# Nanobody replacements against a Pedobacter helix-turn-helix protein

The surface covered by this nanobody is a patch of helices and adjoining loops on a helix-turn-helix domain protein from Pedobacter, mixing hydrophobic side chains, charged groups and exposed backbone. Every structure and binding outcome described here is computed, not measured.

Target sequence: MDFMKLTLGEKFRMLREQAGTSVEETAALLKTAAGTYNKIETDFIYPTESMLNKVARLYGISYDELLNVGEG

Starting nanobody: QVQLQESGGGLVQTGGSLRLSCKASGRTSDIRAQAWSRQAPGKQREFVASINVRDGITYYSGSVKGRFTVSRDNAKETVYLQMNDLKPEDSAVYYCAAMVSLSRGGRSVLLVYWGRGTQVTVSS

Predicted structure:
Amino acid sequence: MDFMKLTLGEKFRMLREQAGTSVEETAALLKTAAGTYNKIETDFIYPTESMLNKVARLYGISYDELLNVGEG
Amino acid sequence: QVQLQESGGGLVQTGGSLRLSCKASGRTSDIRAQAWSRQAPGKQREFVASINVRDGITYYSGSVKGRFTVSRDNAKETVYLQMNDLKPEDSAVYYCAAMVSLSRGGRSVLLVYWGRGTQVTVSS
Repeated sequence: MDFMKLTLGEKFRMLREQAGTSVEETAALLKTAAGTYNKIETDFIYPTESMLNKVARLYGISYDELLNVGEG
Repeated sequence: QVQLQESGGGLVQTGGSLRLSCKASGRTSDIRAQAWSRQAPGKQREFVASINVRDGITYYSGSVKGRFTVSRDNAKETVYLQMNDLKPEDSAVYYCAAMVSLSRGGRSVLLVYWGRGTQVTVSS
């Protein structure tokens, strides 16, 4: 299995852990429920395009940079 | 890499104001976001505020919203935290952070650099 291929939820978790923020803090900044955000990080639900754009903006990266986190 | 130097901390009375500065140096062109976090003794580090470098959009924790303002001078590579209406619970070491995105062969690697922190003490 290619370790460089991450799910979108895994990419969100990696970014949050690098930033040193909690699930609760991150969800508040994204204006979403903490339970919903946690389900996205754990691959229970798929993030919407709107959520992907909000996460990219939060970390100051482009949509393409977000999709390429951990890829290569 | 990126080095961060905080300044502006100190002792202030309840209701007072302070302005923290954080100057970035090194490979600053890859900085995507800058942030402030804080940690009081015996407590977990908590997010305070951040700014998206490209579009200038700001984010605040609920505990500081309306009292603190984050801003950035792009020419000086410096982020500021204006802290108004300070309270004893704002006492902490304040850390500056910079989020850096590196691209190599189509991969994105996100790194966060932290400053050494500056002490803010708010007296009753």

Numbering runs sequentially along each chain, without an antibody scheme. Each round modifies the parent sequence, the best design so far.

## Round 1: R32Q and S108T

Binder Arg32, in CDR1, rests against target Gly60 and Ile61 and forms a salt bridge with Glu65. Ser108, in CDR3, contacts target Glu65, Asn68 and Val69, hydrogen bonding to the backbone of the first two.

Given R32Q and S108T, the model expects greatly diminished binding. No reliable pose emerges, so neither the lost charge nor the added branching can be singled out.

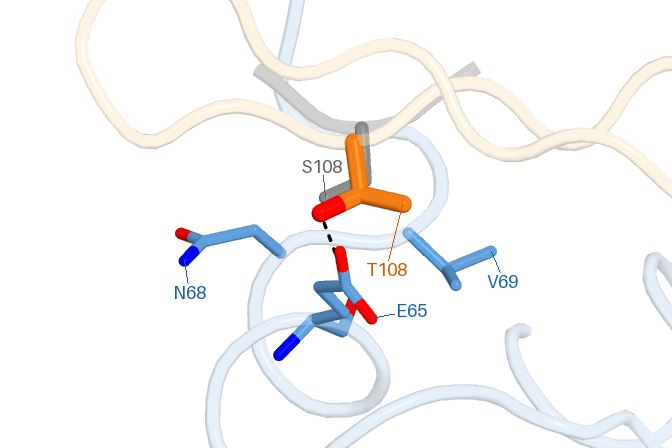
S108T beside target Glu65, Asn68 and Val69, with the old side chain gray, the new one orange and target residues blue. The close-ups each come from a single predicted structure, whose polar contacts are dashed; the text counts only contacts that most of the models share.

## Round 2: Y59F and L110A

Binder Tyr59, in CDR2, lies against target Leu29 and Leu58. Leu110, in CDR3, touches target Leu15 and makes a backbone hydrogen bond to Gln18.

Computationally, this variant binds far less favorably than the parent sequence. Phe59 keeps both leucines and adds target Arg57, but Ala110 only grazes its partners, and binder Met99 leaves target Ala19. Reduced hydrophobic coverage may contribute, as may the missing hydroxyl.

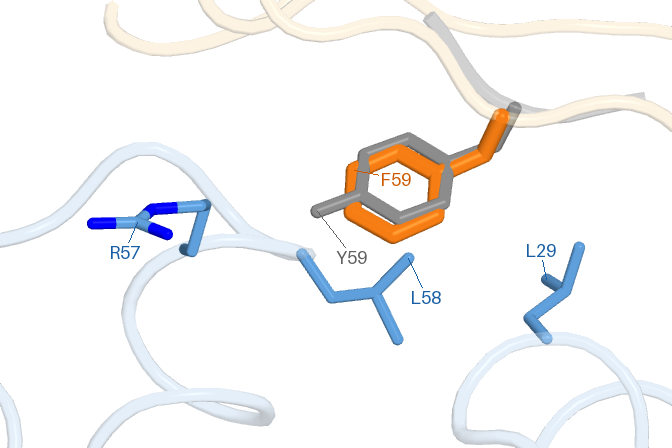
Y59F with target Leu29, Arg57 and Leu58.

## Round 3: V53L and I57F

Both positions belong to CDR2. Binder Val53 has no consistent target contact, while Ile57 leans on target Arg57.

The predicted effect of V53L and I57F on binding is favorable. Leu53 still has no steady partner, Phe57 stays on target Arg57, and binder Arg54 gains a salt bridge with target Glu65. An aromatic face may suit the arginine better, though either replacement could be responsible. Both enter the parent sequence.

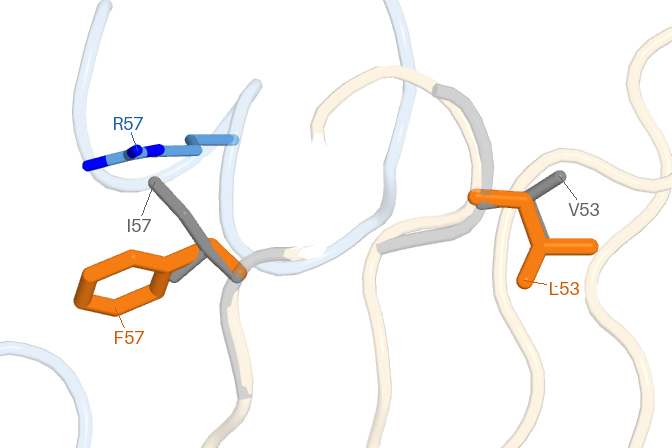
I57F and V53L with target Arg57.

## Round 4: R32D and Y59D

Binder Arg32 contacts target Gly60, Ile61 and Glu65. Binder Tyr59 covers target Leu29 and Leu58, and in this parent also hydrogen bonds to the Leu58 backbone.

For this variant, predicted association is strongly disfavored relative to the parent sequence, and the model finds no dependable pose. One carboxylate would face target Glu65 and the other two leucines, both plausibly poor matches.

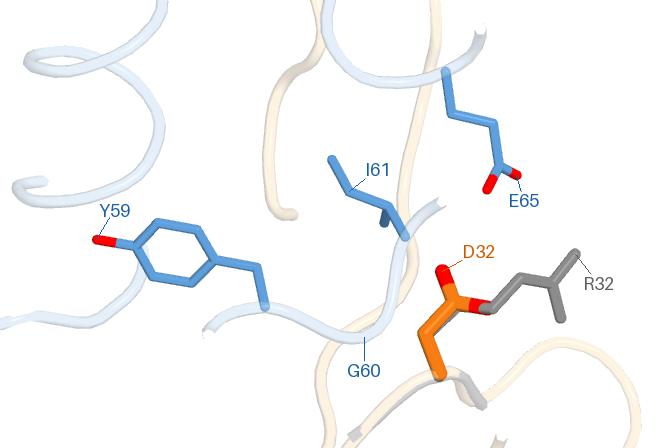
R32D, laid onto the earlier design's pose, with target Tyr59, Gly60, Ile61 and Glu65.

## Round 5: T58E and S108L

Binder Thr58, in CDR2, has no steady target partner. Ser108 sits against target Glu65 and Asn68, hydrogen bonding to both backbones.

Given T58E and S108L, the model expects much weaker binding. Glu58 finds no lasting contact. Leu108 reaches target Val69 but makes neither hydrogen bond, while binder Arg32 leaves target Ile61 and binder Ser101 loses its bond to target Glu65. Leucine may fit poorly in this version of the loop.

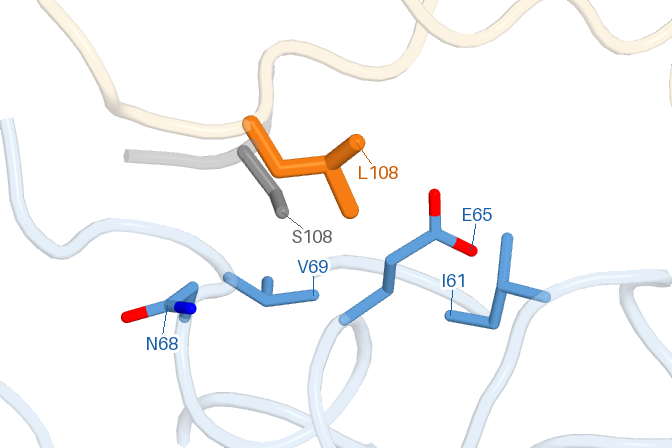
S108L with target Ile61, Glu65, Asn68 and Val69.

## Round 6: R54W and Y59F

Binder Arg54, in CDR2, touches target Gly60 and Ser62 and pairs with Glu65. Binder Tyr59 holds target Leu29 and Leu58.

In the calculation, this binder compares very unfavorably with the parent sequence. Trp54 retains only target Ser62, and Phe59 keeps its packing but loses the Leu58 backbone bond. Both phenylalanine variants fare badly, which suggests the hydroxyl matters, although neither isolates it.

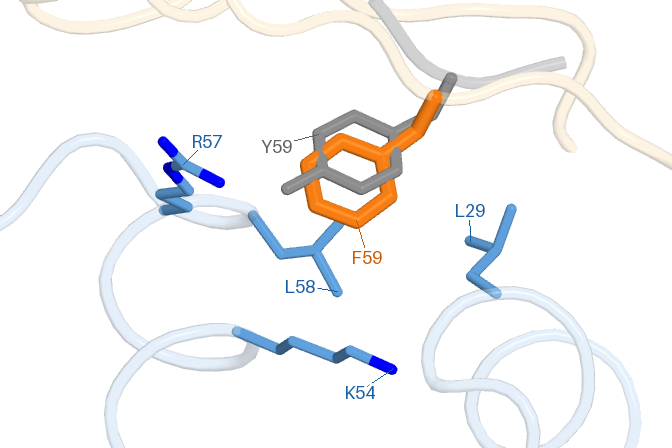
Y59F with target Leu29, Lys54, Arg57 and Leu58.

## Round 7: D55F and S103T

Binder Asp55, in CDR2, forms a salt bridge with target Arg57. Ser103, in CDR3, just brushes target Glu65.

The computed effect of D55F and S103T is strongly unfavorable. Neither new residue holds a contact, and the binder's Arg54 salt bridge and Ser108 hydrogen bonds also disappear. The spread of losses suggests that both loops are unsettled.

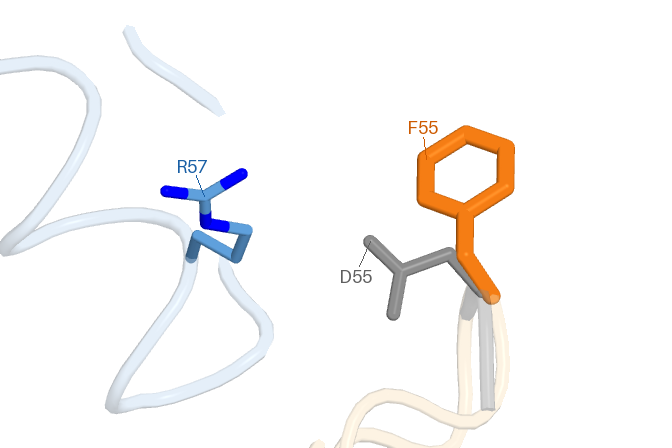
D55F with target Arg57.

## Round 8: R54G and Y59R

Binder Arg54 meets target Gly60, Ser62 and Glu65, while binder Tyr59 lies over target Leu29 and Leu58.

For this pair, modelled association falls far below that of the parent sequence, with no convincing pose. Arginine probably substitutes poorly for a ring against leucines, and glycine may loosen CDR2.

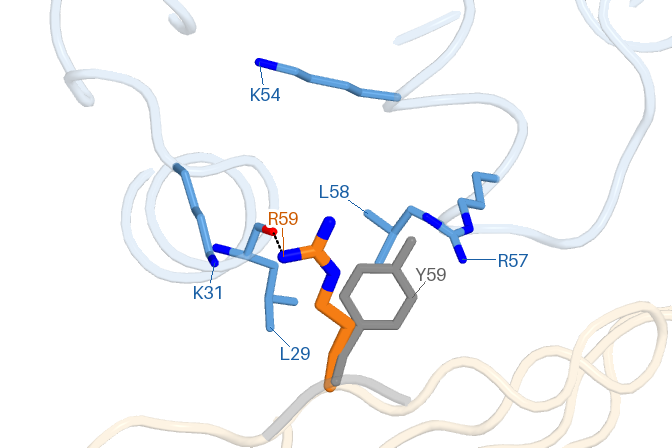
Y59R with target Leu29, Lys31, Lys54, Arg57 and Leu58.

## Round 9: N52H and D55Y

Two binder CDR2 residues hold target Arg57: Asn52 hydrogen bonds to its backbone, and Asp55 pairs with its charge.

Given N52H and D55Y, the model expects sharply diminished binding and cannot place the binder with confidence. Two rings may crowd a site previously occupied by compact polar groups.

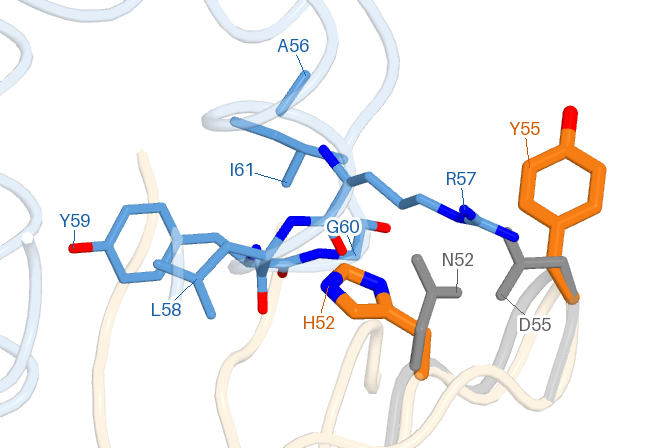
N52H and D55Y, laid onto the earlier design's pose, with target residues Ala56 through Ile61.

## Round 10: N52S and S101G

Binder Asn52 bonds to the target Arg57 backbone, and Ser101, in CDR3, bonds to target Glu65.

Computationally, the variant binds much less favorably than the parent sequence. Ser52 only skims target Arg57 and Gly60, and Gly101 has no stable contact. Losing both bonds together, or making CDR3 more flexible, could account for the drop.

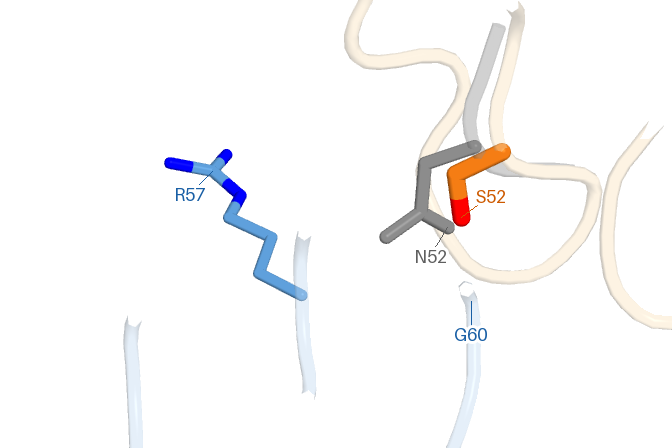
N52S with target Arg57 and Gly60.

## Round 11: R32N and D55Q

Binder Arg32 and Asp55 form salt bridges with target Glu65 and Arg57, respectively, and Arg32 also touches target Gly60 and Ile61.

R32N and D55Q have essentially no predicted effect, and the parent sequence stays. Asn32 keeps target Gly60, Gln55 hardly reaches Arg57, and binder Arg54 gains a bond to the target Gly60 backbone. These two salt bridges therefore seem dispensable here, so charge loss alone is unlikely to explain the earlier drops at these positions.

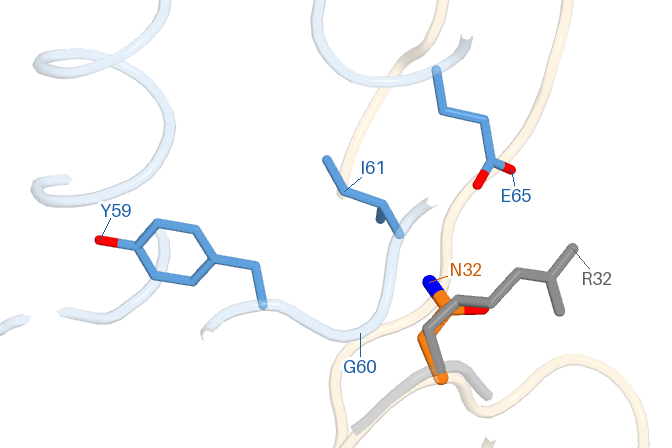
R32N with target Tyr59, Gly60, Ile61 and Glu65.

## Round 12: R54G and S108L

Binder Arg54 pairs with target Glu65 and touches Gly60 and Ser62. Binder Ser108 bonds to the target backbone at Glu65 and Asn68.

For this variant, predicted association is disfavored relative to the parent sequence. Gly54 has no steady contact, Leu108 touches only target Glu65, and binder Ser101 loses its bond. The leucine apparently gains no packing to offset the lost polar contacts.

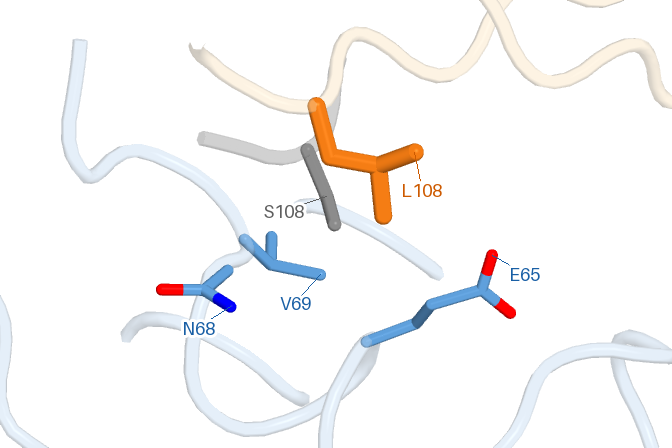
S108L with target Glu65, Asn68 and Val69.

## Round 13: D55P and S108T

Binder Asp55 pairs with target Arg57, and Ser108 is tied to target Glu65 and Asn68.

Given D55P and S108T, the model expects far weaker binding. Thr108 preserves both hydrogen bonds and adds target Val69. Pro55 has no regular partner, and the binder's Arg54 salt bridge and Arg32 contact with target Ile61 vanish. Proline may distort CDR2, though threonine is not cleared, having also appeared in round 1.

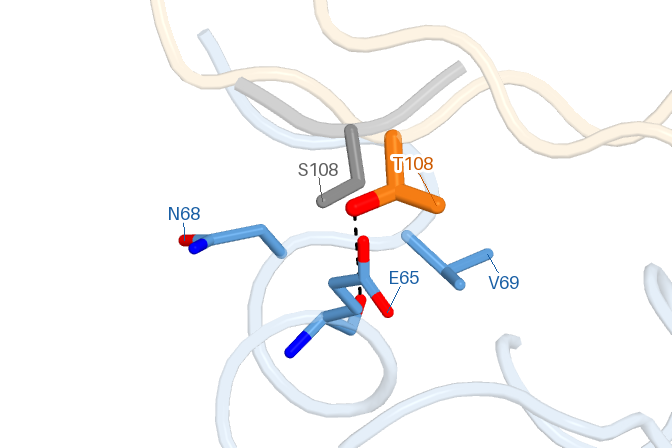
S108T with target Glu65, Asn68 and Val69.

## Round 14: F57E and S108H

Binder Phe57 lies against target Arg57, and Ser108 bonds to target Glu65 and Asn68.

By calculation, this binder compares unfavorably with the parent sequence. Glu57 keeps the contact with target Arg57 and adds a salt bridge, while His108 touches only target Glu65. The new charge pair seemingly cannot make up for losing the phenyl ring and the CDR3 hydrogen bonds.

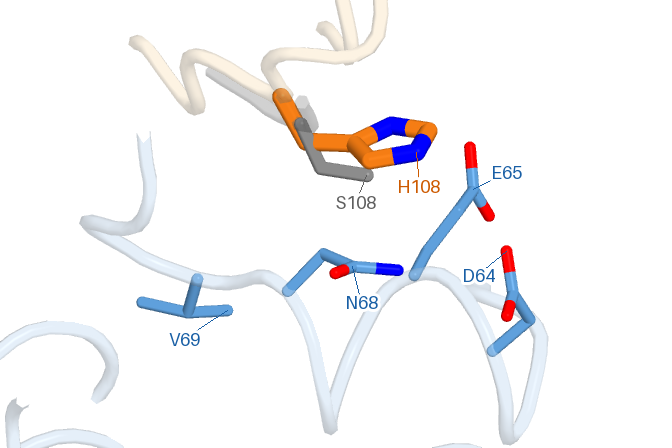
S108H with target Asp64, Glu65, Asn68 and Val69.

## Round 15: R107G and S108L

Binder Arg107, in CDR3, bonds to the target Glu71 backbone and touches Gly72. Neighboring Ser108 holds target Glu65 and Asn68.

The predicted effect of R107G and S108L is favorable. Gly107 makes only glancing contact, but Leu108 now nestles against target Ile61, Glu65, Asn68 and Val69, with backbone-to-backbone bonds to Asn68 and Gly70. Binder Leu110 gains target Tyr59, while the Ser101 bond is lost.

Leu108 accompanies predicted losses in rounds 5 and 12, so the adjacent glycine plausibly gives the loop the freedom to seat it. Glycine is not tested alone. Both replacements join the parent sequence.

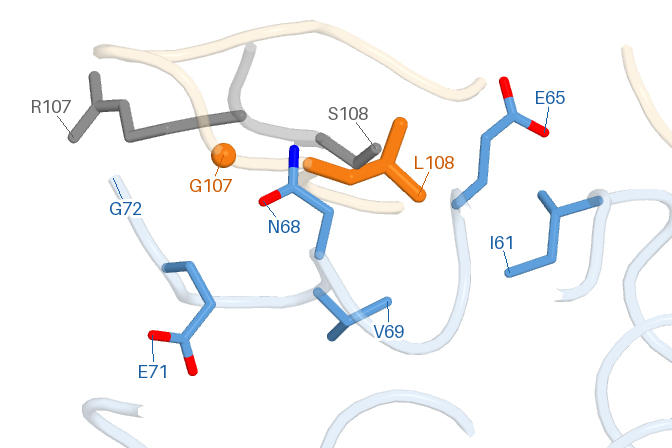
S108L and R107G with target Ile61, Glu65, Asn68, Val69, Glu71 and Gly72.

## Round 16: N52S and L110F

Binder Asn52 bonds to the target Arg57 backbone. Leu110 contacts target Leu15 and Tyr59 and makes a backbone bond to Gln18.

For this variant, predicted association is on par with the parent sequence, which is retained. Ser52 loses its bond, and Phe110 covers target Leu15, Gln18 and Tyr59 without the backbone bond. Both replacements may be tolerated, or extra packing may balance the losses.

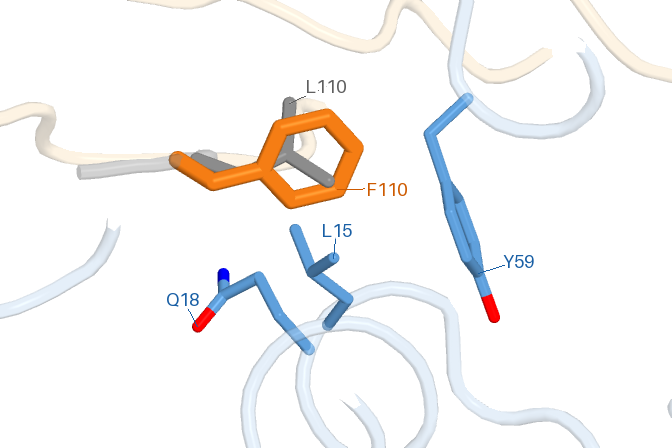
L110F with target Leu15, Gln18 and Tyr59.

## The resulting design

The best design comes from round 15 and carries V53L, I57F, R107G and S108L. It is predicted to bind far better than the starting nanobody, with a confidently modelled interface.

Final sequence: QVQLQESGGGLVQTGGSLRLSCKASGRTSDIRAQAWSRQAPGKQREFVASINLRDGFTYYSGSVKGRFTVSRDNAKETVYLQMNDLKPEDSAVYYCAAMVSLSRGGGLVLLVYWGRGTQVTVSS

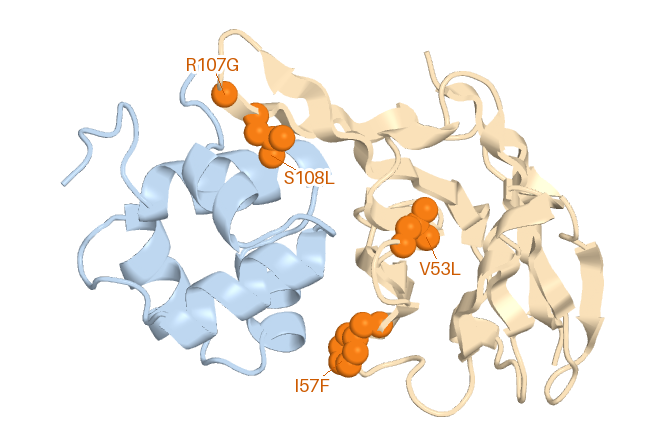
The final complex, with the target pale blue, the binder pale orange and side chains differing from the start as orange spheres.

## What this target wants

The predictions favor hydrophobic packing supported by backbone hydrogen bonds. In CDR3, that means leucine at binder position 108, against target Ile61 and Val69, together with glycine at 107. Position 110 suits a large hydrophobe over target Leu15 and Tyr59. Binder Val112 on target Gln18 and framework Phe47 on target Thr21, Glu25 and Leu29 extend the interface, though neither is varied.

In CDR2, the predictions favor keeping binder Tyr59 against target Leu29 and Leu58, and surrounding target Arg57 with binder Phe57 and compact polar residues at 52 and 55. Salt bridges appear less decisive, since binder positions 32 and 55 jointly accept Asn and Gln. Framework Lys65 sits near target Lys31, a possible repulsion that remains untested.

Because every replacement comes paired, the cautions are provisional. The predictions argue against replacing binder Tyr59 or Arg54, putting aspartate at 32 or an aromatic or proline at 55, shrinking 110 to alanine, and enlarging 108 while Arg107 remains.